Nanobody design against a sigma-70 region 4 protein

The target is a protein containing an RNA polymerase sigma-70 region 4 domain, and the sequence here may be only one domain of it. The binding site lies along its helices.

Target sequence: MTREKLEEYKSKKDEIHELQQKLQHLGEGDSLIGNDVILDYQTGYPRPQSIVGYDYLKEQHLKNKWQHNLDKLTVECIEVELWIEEIPDSLTRRIFRMRYIDGKSQEEVGKAVHMSQSNVSRKIENYINLHKMHKKV

Starting nanobody: EVQLVESGGGLVQPGGSLTLSCAASGFTFPPLLMAWYRQAPGKKRELVAGVTILGLTYYMDSVKGRFTISRDNAKNSVYLQMNSLRAEDTAVYYCAAGNIVDLSKPYWGQGTLVTVSS

Modelled complex:
């Protein structure tokens, strides 16, 4: 586990939320296809009454790319969460969860665990460096 | 309204095999992750294996090569093939499924007991 993967978790989680909204929004009759695509759920096929000049293949390619990115980001976020939950020391595990999953500052974490910000920073750095040579997922 | 129904647990001898099944219902879209967790007596619940919509998988180290997770998106179902079972695999196994908004808060099944004993 690297510091970069830990620090990227929040951004990846935010991107997951954004991609999920985009995929759900298309299922609800996005502006490109119109509401009629959603209303034809009974047949399982879109009704193309509002489609003039649209490119269904380009739209399907975009959906597939978003789904692929979503799958990749999901695995990357799970790997971070599992690595943190597998930390054996309870205090260290709480510090990492608050810092990287909850997105708290080191100062906020220090208040929650009754440690100075500098001691929180040192504990994080020491634990990451101890496990720096492991390249497992 | 979301429901996860597990099946396939039971008593098995060491070295034996079991297949766990879980059917999910009530999701508007297929869940991003379907997974199996387990909880042995006196231990915390731990992720055993997970699988995404496109079939990317994750396994805990102790089950790699022995367990295989798969999912059927048409049925919203997830399966865990467990081979070469050991006494330490004894636990209650829970199906979990979630969309990304709640990665830390998946929907849970009721659990199915797997006992590995001679």
């Amino acid at each position: 586990m690297t510091r970069e993967k830990l620090e990227e978790y929040k951004s990846k989680k935010d991107e997951i939320h954004e991609l999920q909204q985009k995929l759900q929004h298309l299922g609800e009759g996005d502006s490109l296809i119109g509401n009629d695509v959603i209303l034809d759920y009974q047949t399982g096929y879109p009704r193309p009454q509002s489609i003039v000049g649209y490119d269904y293949l380009k739209e399907q390619h975009l959906k597939n790319k978003w789904q692929h990115n979503l799958d990749k980001l999901t695995v990357e976020c799970i790997e971070v969460e599992l690595w943190i939950e597998e930390i054996p020391d309870s205090l260290t595990r709480r510090i990492f969860r608050m810092r990287y999953i909850d997105g708290k500052s080191q100062e906020e974490v220090g208040k929650a665990v009754h440690m100075s910000q500098s001691n929180v920073s040192r504990k994080i750095e020491n634990y990451i460096n101890l496990h720096k040579m492991h390249k497992k997922v | 309204e979301v429901q996860l129904v597990e099946s396939g647990g039971g008593l098995v001898q060491p070295g034996g095999s079991l297949t766990l099944s879980c059917a999910a219902s009530g999701f508007t879209f297929p869940p991003l992750l379907m997974a199996w967790y387990r909880q042995a007596p006196g231990k915390k619940r731990e992720l055993v294996a997970g699988v995404t919509i496109l079939g990317l998988t994750y396994y805990m180290d102790s089950v790699k090569g022995r367990f295989t997770i798969s999912r059927d998106n048409a049925k919203n179902s997830v399966y865990l093939q467990m081979n070469s079972l050991r006494a330490e695999d004894t636990a209650v196994y829970y199906c979990a499924a979630g969309n990304i908004v709640d990665l830390s808060k998946p929907y849970w099944g009721q659990g199915t007991l797997v006992t590995v004993s001679s």

Numbering runs sequentially along each chain and follows no antibody scheme. At the start, the binder's CDR2 loop gathers around target D71, while binder L32, L33 and L47 rest on target L70, I78 and L82, respectively. All structures and binding effects are model predictions, so experiments might show something different. Each mutant is made from, and compared with, the best design so far, called the parent.

1. I100Y replaces a CDR3 isoleucine that rests on target H17. The mutant is a predicted improvement and becomes the parent. Y100 lies against target T74, C77, I78 and E81 and hydrogen-bonds to E81, while binder F29 leaves target Q24. The ring probably covers more surface while bringing its hydroxyl to the carboxylate.

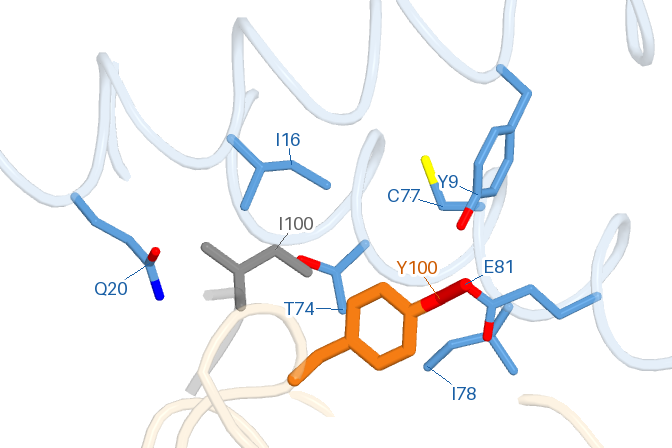
I100Y, with the old side chain gray and the new one orange, beside target T74, C77, I78 and E81 in blue. Throughout, dashed lines are the polar contacts of just the one model drawn; some don't hold up in repeat predictions, and the text doesn't count them.

2. Y58D+Y100F changes a CDR2 tyrosine lying on target I78 and L82 and removes the hydroxyl bonded to target E81. If tested, it is expected to fall far behind the parent. No reliable binding pose emerges. A charge beside hydrophobic residues could be responsible, as could the lost hydrogen bond.

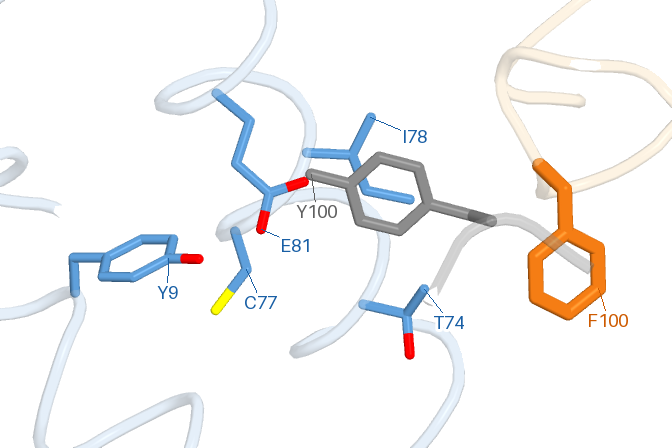
Y100F with target Y9, T74, C77, I78 and E81.

3. N99D+Y100I alters a CDR3 asparagine that grazes target Q20 and takes the ring away from target T74, C77, I78 and E81. Predicted binding is sharply reduced. The model cannot place the binder with confidence. Reversing the first swap plausibly contributes, but the starting design has a pose with I100, so D99 is also suspect.

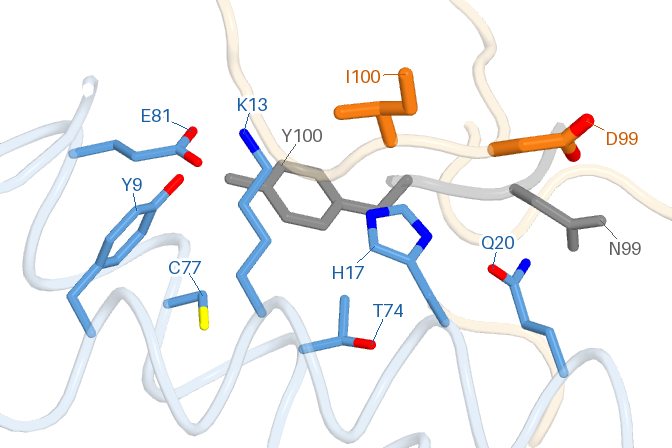
N99D+Y100I with target H17, Q20, T74 and E81.

4. N99R+Y100A changes the same pair, near target Q20 and E81 respectively. Relative to the parent, modelled binding deteriorates severely, leaving no dependable pose. Alanine probably cannot replace the ring's packing, though its effect is not separated from the arginine's.

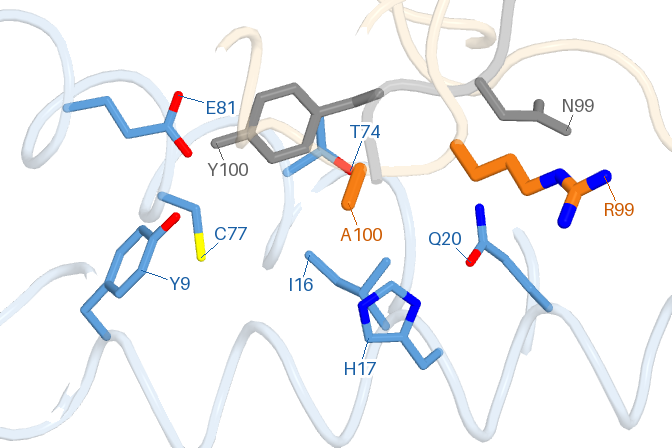
N99R+Y100A with target I16, H17, Q20 and E81.

5. N99G removes only the side chain that skims target Q20. The swap greatly decreases the binder's predicted affinity, and its placement becomes uncertain. So faint a contact does not explain the loss; glycine may make CDR3 too flexible.

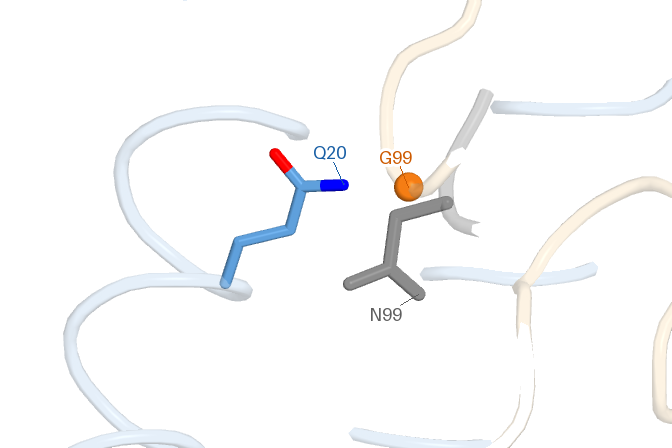
N99G with target Q20.

6. Y58Q+Y100R replaces the tyrosines that cover the target helix from T74 to L82. The prediction is a large regression from the parent, with no convincing complex. Flexible polar chains may cover this partly hydrophobic surface poorly, but neither swap can be blamed alone.

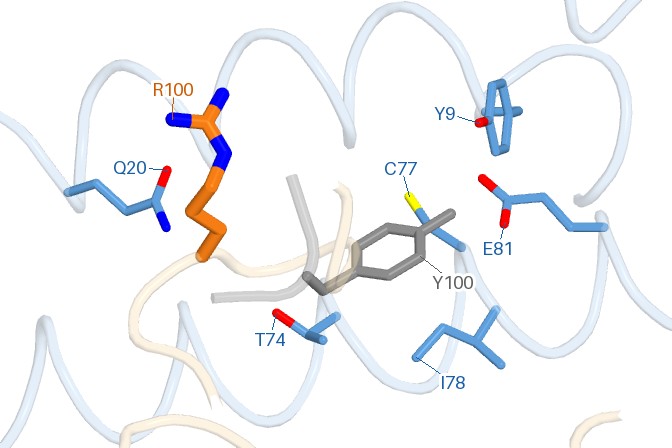
Y100R, laid onto the parent's pose, with target T74, C77, I78 and E81.

7. T52R+Y100M exchanges a CDR2 threonine hydrogen-bonded to target D71 and the tyrosine bonded to target E81. In a test, this mutant is expected to trail the parent badly. The model settles on no clear arrangement. Arginine may be too long for the threonine's place, and methionine lacks the tyrosine's hydroxyl.

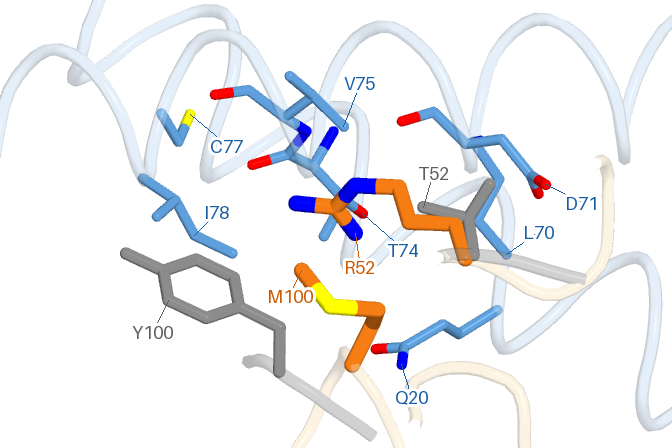
T52R+Y100M, laid onto the parent's pose, with target D71, T74, C77 and I78.

8. Y59L changes a CDR2 residue that only brushes target L82. Computed binding after the swap is much reduced, and no trustworthy pose remains. The contacts offer little explanation, though the tyrosine may support the nanobody's own fold.

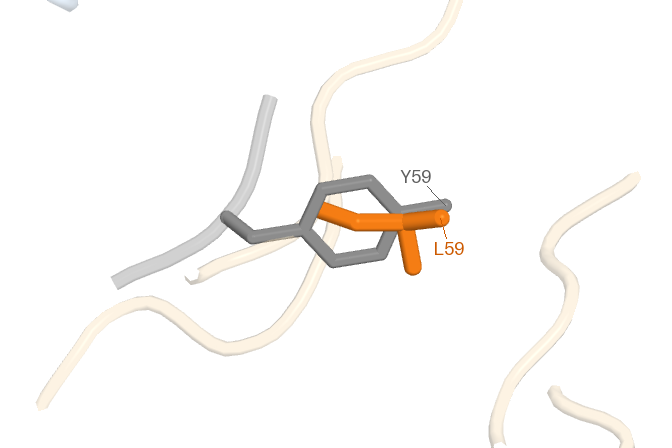
Y59L, with no target residue near enough to draw.

9. L32Q+Y58I replaces a CDR1 leucine on target L70 and the tyrosine on target I78 and L82. Predicted binding improves, and both swaps enter the parent. Q32 stays against L70 and adds hydrogen bonds to target Q67, D71 and T74. I58 keeps the tyrosine's partners and adds target E79, while binder T52 gains packing on target T74. The likely benefit is added polar bonding with hydrophobic cover preserved, although each swap's share is unknown.

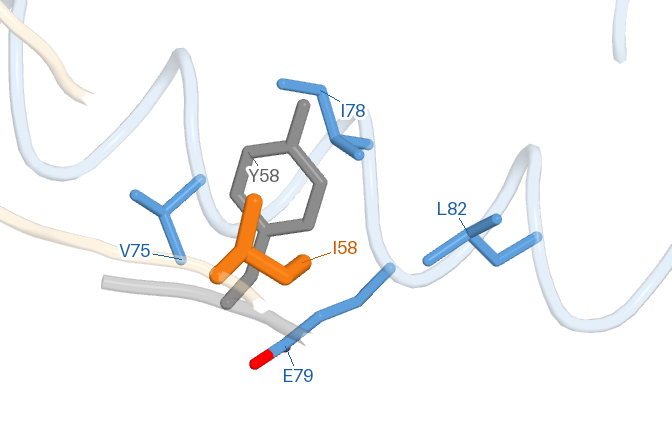
Y58I with target V75, I78, E79 and L82.

10. L56I+N99R alters a CDR2 leucine against target D71 and K72, along with the asparagine near target Q20. The pair decreases predicted affinity, so the parent stays. I56 trades target K72 for V75, and R99 makes a backbone hydrogen bond with Q20. Binder V101 gains target K13, while binder Y100 loses a contact it has in this parent with target I16. Shifted packing in either loop may outweigh the new bond.

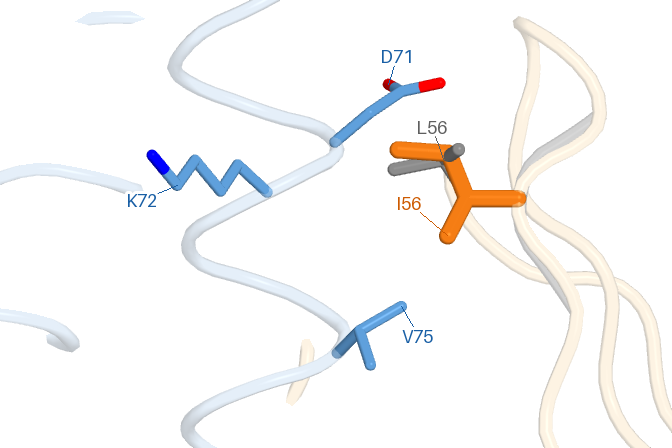
L56I with target D71, K72 and V75.

11. L54D+Y100L changes a CDR2 leucine that touches target Q67, H68 and D71, with a backbone hydrogen bond to D71, and the tyrosine now lying on target K13 and I16. This is a steep predicted regression, without a credible pose. Repulsion between the new aspartate and target D71 is plausible, though losing the ring may also matter.

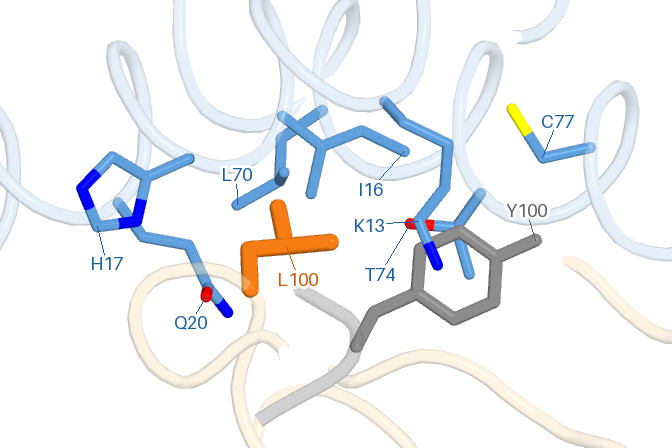
Y100L, laid onto the parent's pose, with target K13, I16, H17 and Q20.

12. I53T replaces a CDR2 isoleucine resting on target Q67. If tested, it is expected to come out about level with the parent, which is retained. T53 makes a backbone hydrogen bond with target D71, and binder Y100 gains packing on target E81. Binder Q32 exchanges its bonds to target Q67 and D71 for bonding to target Q20. Gains and losses appear to cancel.

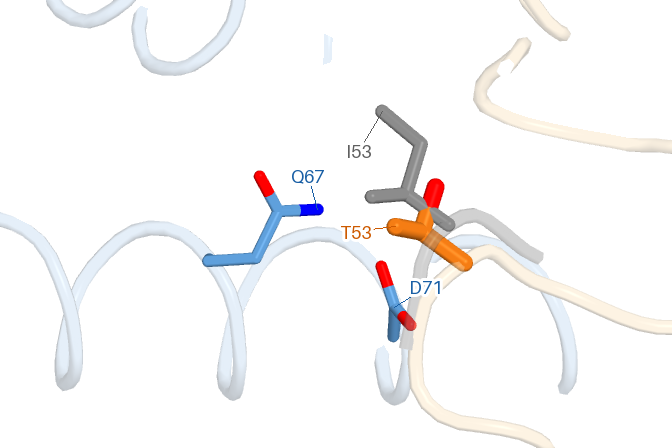
I53T with target Q67 and D71.

13. T52R, now alone, replaces the threonine that bonds to target D71 and fits against D71 and T74. Predicted binding is greatly reduced, and the binder cannot be reliably positioned. Although arginine could pair with an aspartate, this spot probably lacks room for it.

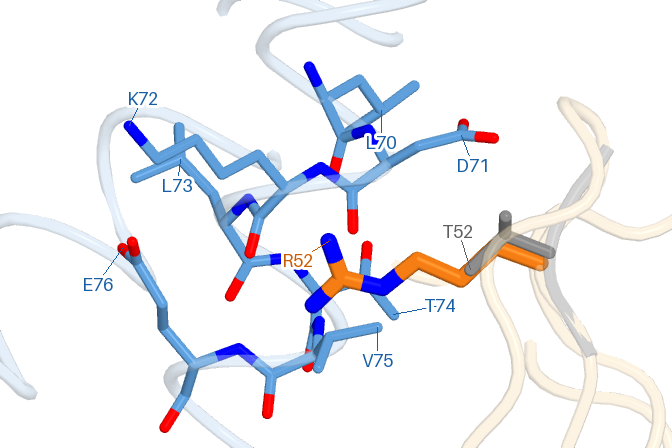
T52R, laid onto the parent's pose, with target L70, D71, T74 and V75.

14. L54Q+I58V changes the leucine on target Q67, H68 and D71 and the isoleucine on target I78, E79 and L82. Relative to the parent, modelled binding improves, and this mutant takes its place. Q54 loses H68 but keeps Q67, D71 and the backbone hydrogen bond, while V58 retains only I78. Binder framework residue D61 now meets target E86 through packing and a backbone hydrogen bond, despite their like charges. The smaller valine may let the framework approach, but neither swap is isolated.

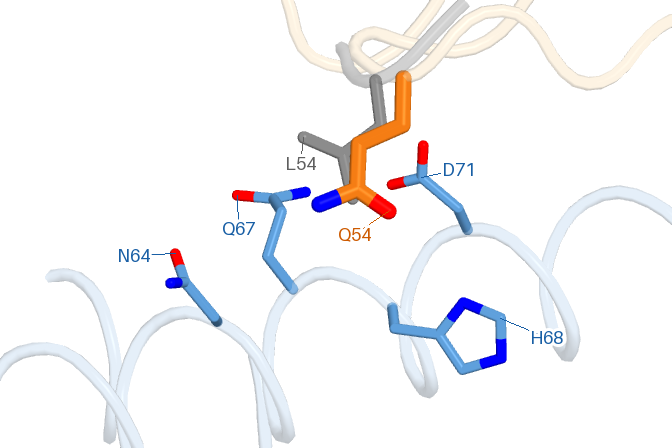
L54Q with target N64, Q67, H68 and D71.

15. Q32Y+Q54L replaces the CDR1 glutamine that bonds to target Q67 and D71 and touches L70, plus the CDR2 glutamine against Q67 and D71. The pair hardly alters predicted affinity and is not kept. Y32 lies on target Q20 and L70 without the hydrogen bonds, and L54 regains target H68. Added packing may compensate for lost polar bonding.

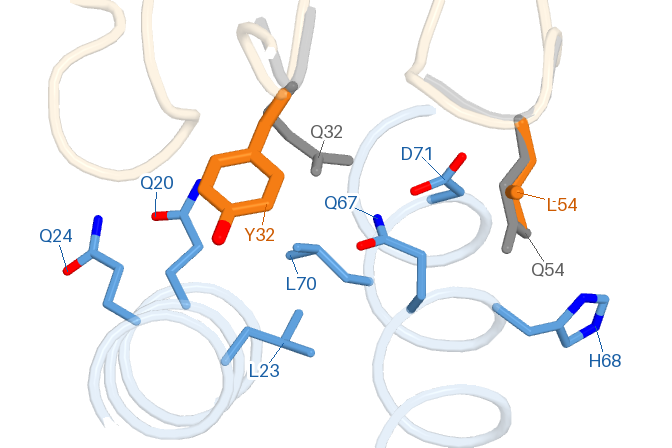
Q32Y+Q54L with target Q20, Q67, H68, L70 and D71.

16. L56F enlarges the leucine lying across target D71, K72 and V75. The prediction is essentially no change, and the parent stands. F56 keeps those partners and reaches target H68, as does binder Q54, while binder Q32 slips off target L70. There seems to be room for a ring here, but little to gain from it.

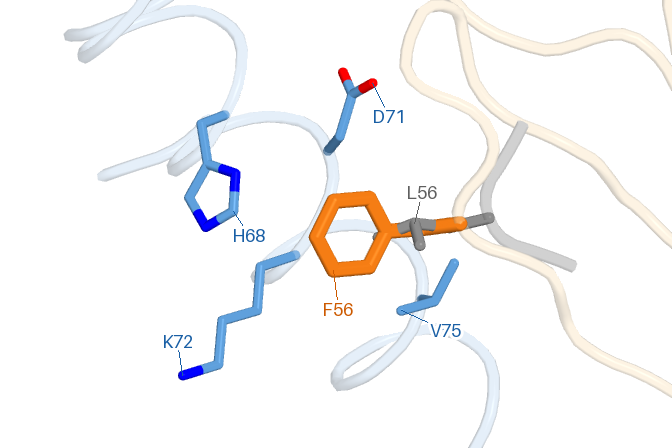
L56F with target H68, D71, K72 and V75.

The best design overall is mutant 14, which carries L32Q+L54Q+Y58V+I100Y relative to the start. It is predicted to bind far better than the starting nanobody, and its interface is modelled with confidence.

Final sequence: EVQLVESGGGLVQPGGSLTLSCAASGFTFPPQLMAWYRQAPGKKRELVAGVTIQGLTVYMDSVKGRFTISRDNAKNSVYLQMNSLRAEDTAVYYCAAGNYVDLSKPYWGQGTLVTVSS

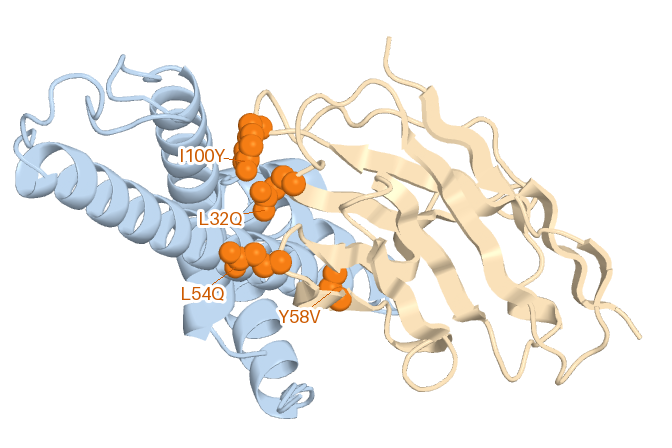
The final complex, with the target pale blue, the binder pale orange and the side chains that differ from the start as orange spheres.

The predictions favor a binder that surrounds target D71 with neutral hydrogen-bonding partners: a small threonine at 52, glutamine at 32 and the backbone at 54. Tyrosine at 32 combined with leucine at 54 does about as well. Further along the helix they favor hydrophobic cover, with leucine or phenylalanine at 56 over target V75, binder L33 and a valine or isoleucine at 58 over target I78, and binder L47 over target L82.

They also favor keeping binder N99 and Y59, despite their faint contacts, and tyrosine at 100, although its partners vary between models and it is not among the final design's main contacts. Arginine at 52, glycine at 99 and leucine at 59 are best avoided, since each alone causes a large predicted loss. Aspartate at 54 or 99, arginine at 99, polar residues at 58 and replacements for Y100 also appear unfavorable, though that evidence comes mostly from paired swaps.